The target is a DUF2383 domain-containing protein from Clostridia.

Target sequence: MEEKNLKILKEIHKGTVMGMNSISFVAEKLDDNELKDNLSFQYTQYGQVMDRVNKLYENYGEIPEEKNIMNKVMGWTGVQMNTINDKSPSKIAEIMIEGTTMGIIEGRKLINHEADQASKDVRDLLNNFVTFQENNVEQLKKFL

Starting binder sequence: MLSEELEKELEEILEEFEEEMEENPDGSIYFKFVFKIYFLADDEDDFEEMFEQYKEHVKELRSR

All structures and binding effects here are computed estimates, and none has been tested by experiment.

What does G27P+K32R do, given that binder Gly27 only grazes target Met81 and Ile84, and binder Lys32 hardly reaches target Glu98 and Met102?

Predicted binding is improved, making this the current lead. Pro27 rests against target Met81, Ile84 and Lys91, while Arg32 forms a salt bridge with target Glu98. Added nonpolar contact and charge pairing may both contribute.

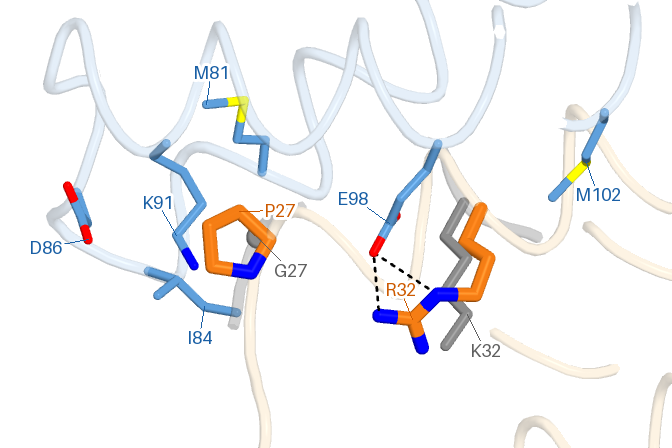
G27P+K32R near target Met81, Ile84, Lys91 and Glu98, with old side chains gray, new ones orange and target residues blue. Throughout, dashed lines are the polar contacts of just the one model drawn; the text counts only contacts that most of the models share.

Binder Ile13 has no stable target contact, while Phe39 lies against target Gly15, Met18, Met102 and Gly103 and has a backbone hydrogen bond to Lys14. How does I13L+F39Y fare?

It ranks about level, so the lead stays. Leu13 is equally uninvolved. Tyr39 loses the Met18 contact and the hydrogen bond but covers the remaining patch, which apparently accepts either ring.

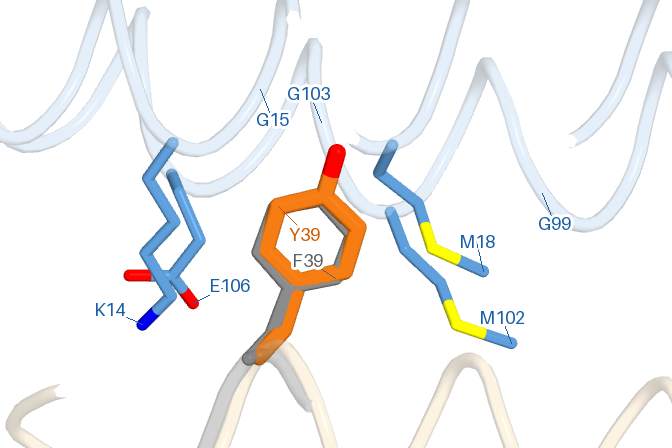
F39Y beside target Gly15, Met102 and Gly103.

What follows from Y38D+E44D+F51V? Binder Tyr38 hydrogen-bonds to target Lys14 and contacts Met18 and Met70; binder Glu44 touches target Lys67, and binder Phe51 meets target Val73 and Trp76.

Predicted binding is sharply reduced, and the variant is dropped. Asp44 still touches target Lys67, but Asp38 loses packing and a hydrogen bond with Lys14, and Val51 no longer reaches Trp76. Removing two large rings probably leaves hydrophobic surface poorly covered.

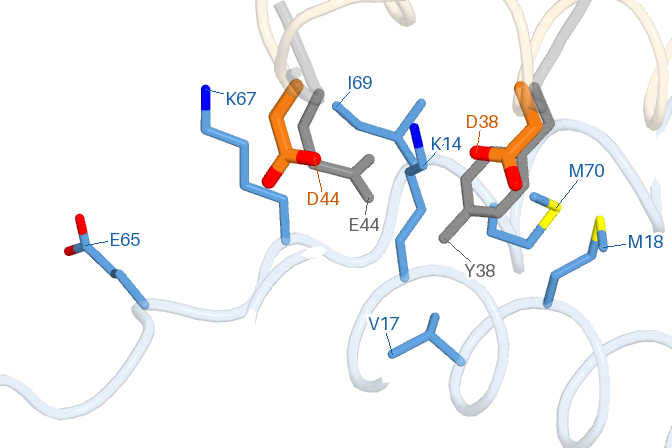
Y38D+E44D near target Lys14, Met18, Lys67 and Met70.

Binder Arg32 pairs with target Glu98, the backbone of binder Asp42 bonds to target Lys10, and binder Glu44 touches target Lys67. Where does R32E+D42E+E44I rank?

It ranks lower and is set aside. Glu42 retains the backbone bond and Ile44 shifts to target Ile69. Glu32 now faces the like-charged target Glu98, so repulsion is a plausible cause, though this mutation is not tested alone.

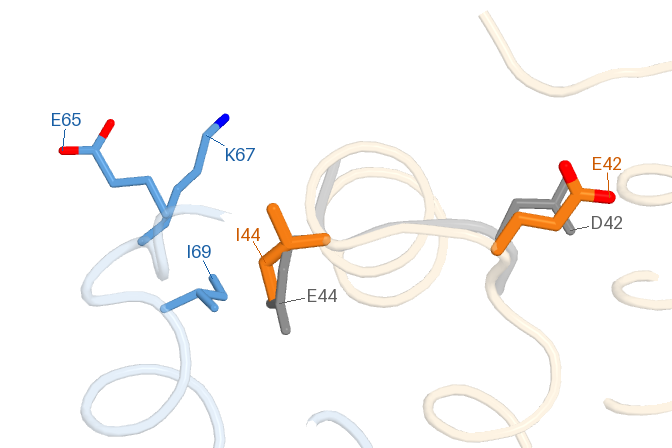
E44I and D42E near target Glu65, Lys67 and Ile69.

What happens with P25L+Y30H, where binder Pro25 brushes target Ile84 and binder Tyr30 leans on target Gln80?

The variant ranks far lower and is discarded. It yields no reliable binding arrangement, so new contacts cannot be read. Proline may have shaped the binder's loop, or the larger tyrosine ring may be needed.

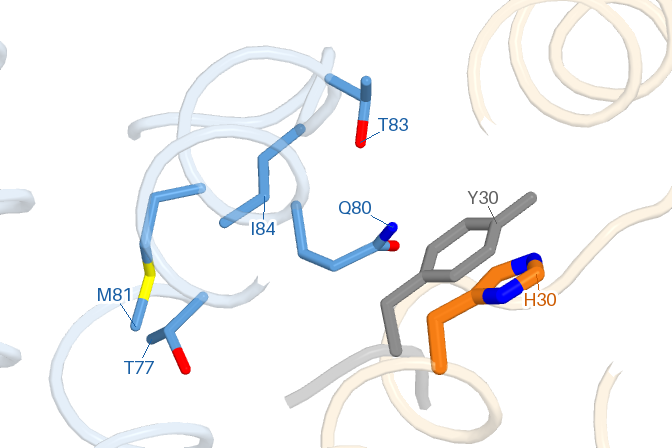
Y30H near target Gln80, Met81 and Ile84.

Binder Asp26 forms a salt bridge with target Lys91, near Glu94. Binder Phe35 contacts target Met18, Met74, Ile95, Gly99 and Met102, and binder Phe47 covers target Ile69, Met70 and Val73. What does D26M+F35M+F47Q bring?

Predicted binding is greatly reduced, and the lead stands. The complex cannot be modeled with confidence. Removing a charge partner and putting polar glutamine against a hydrophobic patch could both hurt.

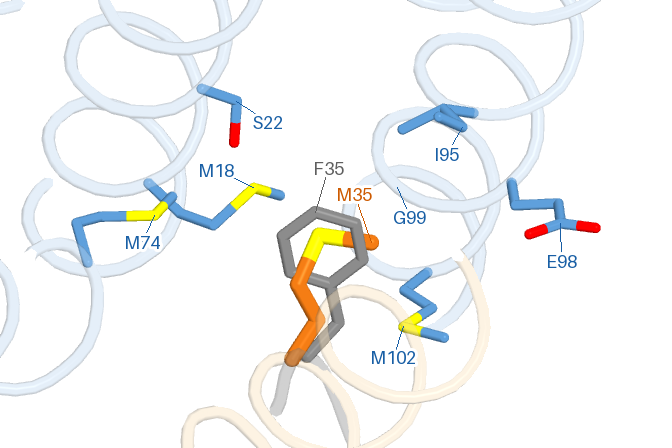
F35M among target Met18, Ile95, Gly99 and Met102.

How does S28E+D42E+F47M compare? Binder Ser28 touches target Ile95, Asp42 has its backbone bond to target Lys10, and Phe47 covers target Ile69, Met70 and Val73.

It ranks much lower and is not kept. Glu28 adds contact with target Lys91 and Glu42 keeps its bond, but Met47 misses target Met70, and binder Tyr38 loses a backbone bond to target Lys14. Flexible methionine may replace the broad ring poorly, though the mutations cannot be separated.

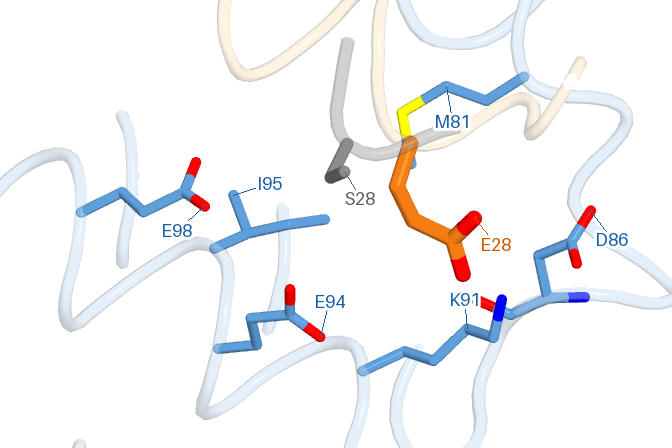
S28E near target Lys91, Glu94 and Ile95.

Binder Phe35 sits among target Met18, Met74, Ile95, Gly99 and Met102; binder Asp45 pairs with target Lys67, and binder Lys55 lies on target Trp76. What is the effect of F35H+D45Q+K55V?

This variant ranks higher and becomes the current lead. His35 keeps target Met18, Gly99 and Met102 and gains a hydrogen bond to Ser22. Gln45 gives up the salt bridge, while Val55 stays on target Trp76. The new polar bond or valine's nonpolar surface could account for the gain.

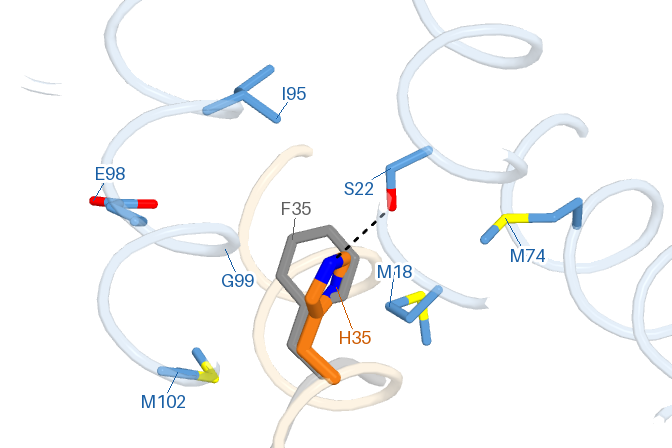
F35H near target Met18, Ser22 and Met102.

What about Q45D+Y54F, given that binder Gln45 scarcely meets target Glu65 and binder Tyr54 rests on target Trp76?

Predicted binding is essentially unchanged, so neither mutation is adopted. Asp45 restores the salt bridge to target Lys67, and Phe54 stays on Trp76. That bridge seems to matter little, or is offset by binder Glu44 losing contacts with the same target loop.

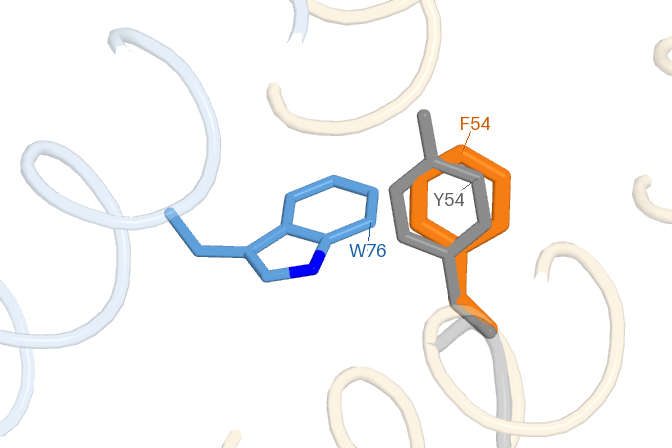
Y54F beside target Trp76.

Binder Tyr54 contacts target Trp76, and binder Arg62 hydrogen-bonds to target Gln80. How does Y54F+R62E turn out?

The ranking hardly moves, and the lead is retained. Phe54 preserves the ring contact, while Glu62 barely reaches target Gln80, suggesting that this hydrogen bond is dispensable.

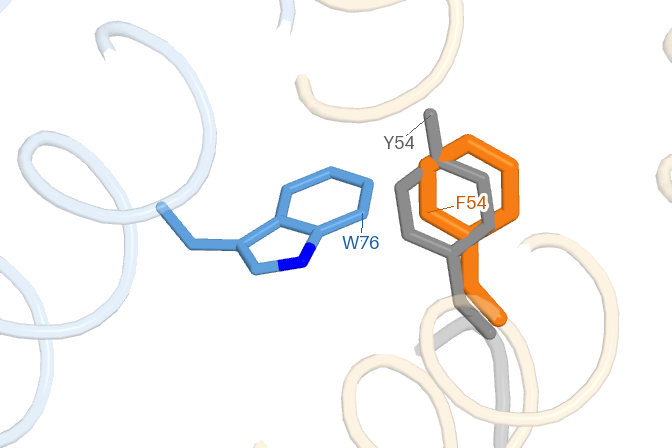
Y54F against target Trp76.

What does S28D+E44I do? Binder Ser28 touches target Ile95, while binder Glu44 now contacts target Glu65, Lys67 and Ile69 and hydrogen-bonds to the backbone of Asn68 and Ile69.

It ties with the lead, which stays. Asp28 gains a salt bridge to target Lys91, and Ile44 trades hydrogen bonds for contact with target Glu66 and Ile69. Gains and losses may cancel, or both positions may be permissive.

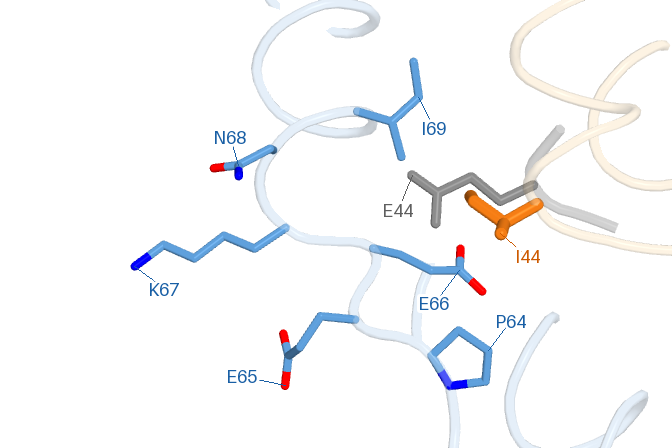
E44I beside target Glu66 and Ile69.

Binder Phe39 spans target Gly15, Met18, Met102, Gly103 and Glu106; binder Glu44 bonds along the target loop around Asn68, and binder Leu61 has no lasting contact. Where does F39Y+E44L+L61Y land?

Predicted binding holds steady, and nothing is carried forward. Tyr39 keeps all those partners except Met18, Leu44 touches only target Glu66, and Tyr61 stays off the target. The bonds made by Glu44 again appear optional.

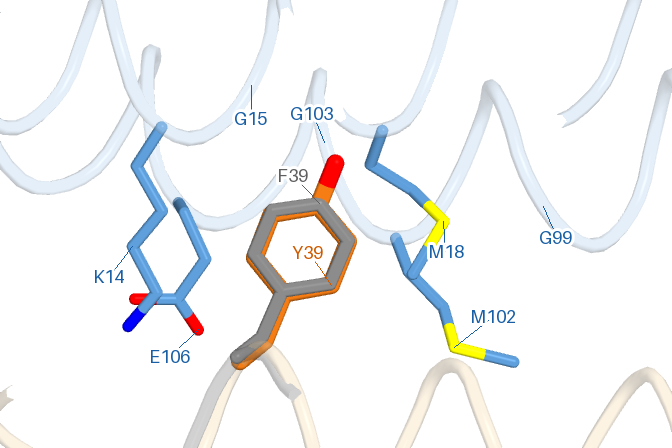
F39Y near target Gly15, Met102 and Glu106.

What comes of D26T+R32A+F51L? Binder Asp26 and Arg32 form salt bridges with target Lys91 and Glu98, respectively, and binder Phe51 lies across target Val73 and Trp76.

Predicted binding is heavily reduced, with no dependable model of the complex, so the variant is rejected. Two charge pairs and a ring are removed together. Earlier variants replacing these residues also ranked lower, hinting that they help position the binder.

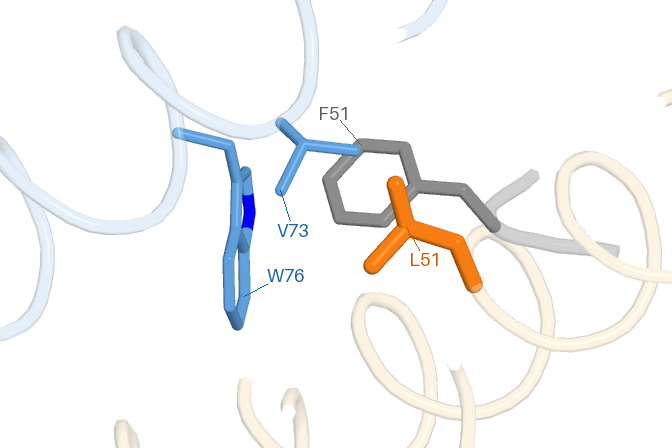
F51L beside target Val73 and Trp76.

Binder His35 bonds to target Ser22 amid Met18, Gly99 and Met102; binder Phe39 covers the patch around target Gly103, and binder His57 has no stable contact. How does H35V+F39Y+H57F rank?

It comes out about even, leaving the lead in place. Val35 keeps only target Met18 and Met102, Tyr39 preserves the old contacts, and Phe57 adds none. The bond to target Ser22 therefore seems nonessential.

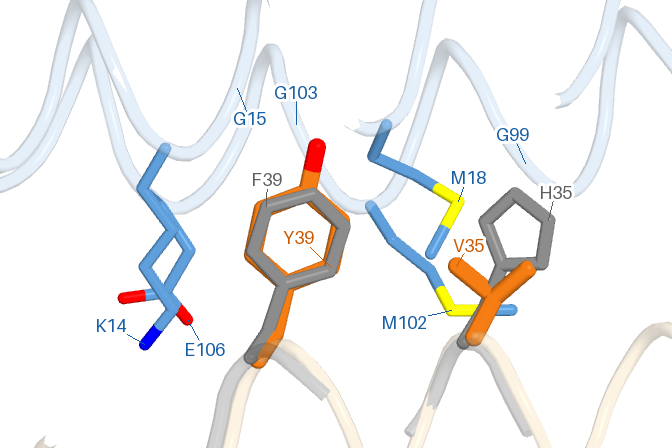
F39Y and H35V near target Met18, Gly99 and Met102.

What is the result of E48D+Y54H, where binder Glu48 lies against target Ile69 and binder Tyr54 against target Trp76?

The variant ranks far lower and is abandoned. Asp48 leaves target Ile69 for a salt bridge with Lys72, while His54 still touches Trp76. Since phenylalanine was tolerated here, histidine may be too small or polar, although the shorter Asp48 could also be responsible.

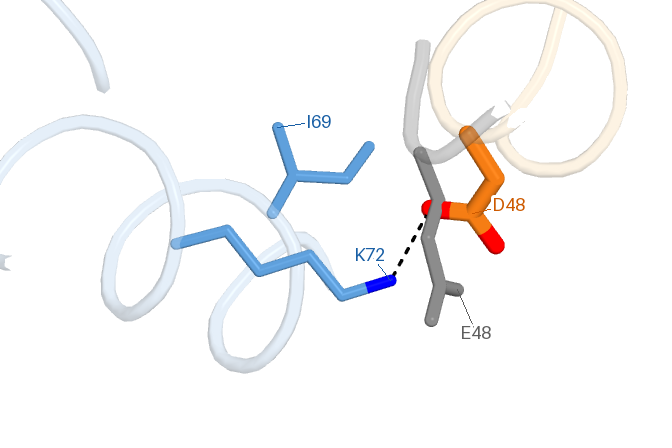
E48D near target Ile69 and Lys72.

Binder Phe39 contacts target Lys14, Gly15, Met18, Met102, Gly103 and Glu106, and binder Tyr54 contacts target Trp76. What does F39Y+Y54F yield?

Predicted binding is improved, and this becomes the current lead. Tyr39 keeps every partner except Met18, and Phe54 remains on target Trp76. The contacts do not explain the gain, and each mutation had appeared only in variants that ranked level.

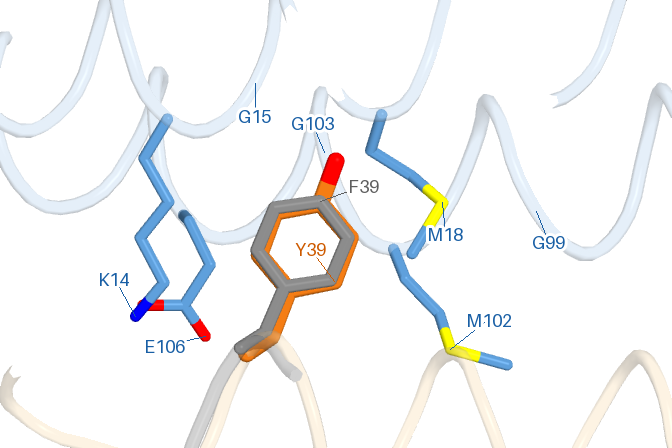
F39Y among target Lys14, Gly15, Met102 and Glu106.

The best design overall carries G27P+K32R+F35H+F39Y+D45Q+Y54F+K55V and ranks far above the start, with a confidently predicted interface.

Final binder sequence: MLSEELEKELEEILEEFEEEMEENPDPSIYFRFVHKIYYLADDEQDFEEMFEQFVEHVKELRSR

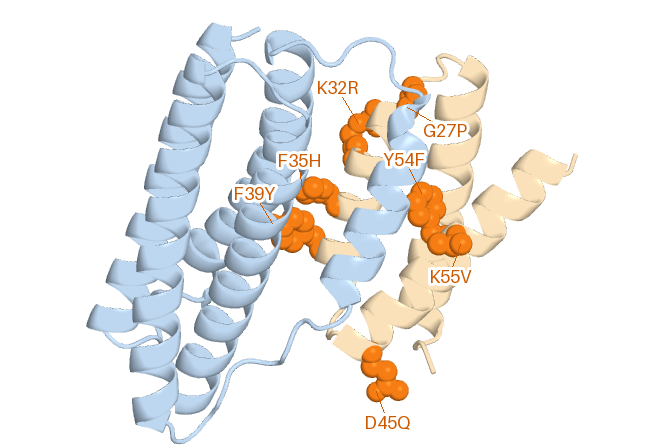
The final complex, with the target pale blue, the binder pale orange and side chains that differ from the start as orange spheres.

The predictions favor broad aromatic coverage of this target, flanked by complementary charges. Binder Phe31 lies on target Phe25, Met81 and Ile95, Tyr38 on Lys14, Met18 and Met70, and Tyr39 over Gly15, Met102 and Gly103. Binder Phe47 and Phe51 cover target Ile69 and Val73, while Tyr30, Phe51, Phe54 and Val55 surround target Trp76. An acid at binder position 26 suits target Lys91, arginine at 32 suits Glu98, and proline at 27 fits against Met81 and Ile84. Binder positions 35, 44, 45 and 62 appear more forgiving.

Although mutations were always tested in combination, the predictions argue against smaller or more polar residues at binder positions 30, 38, 47, 51 and 54, against an acid facing target Glu98, and against giving up packing merely to gain a salt bridge.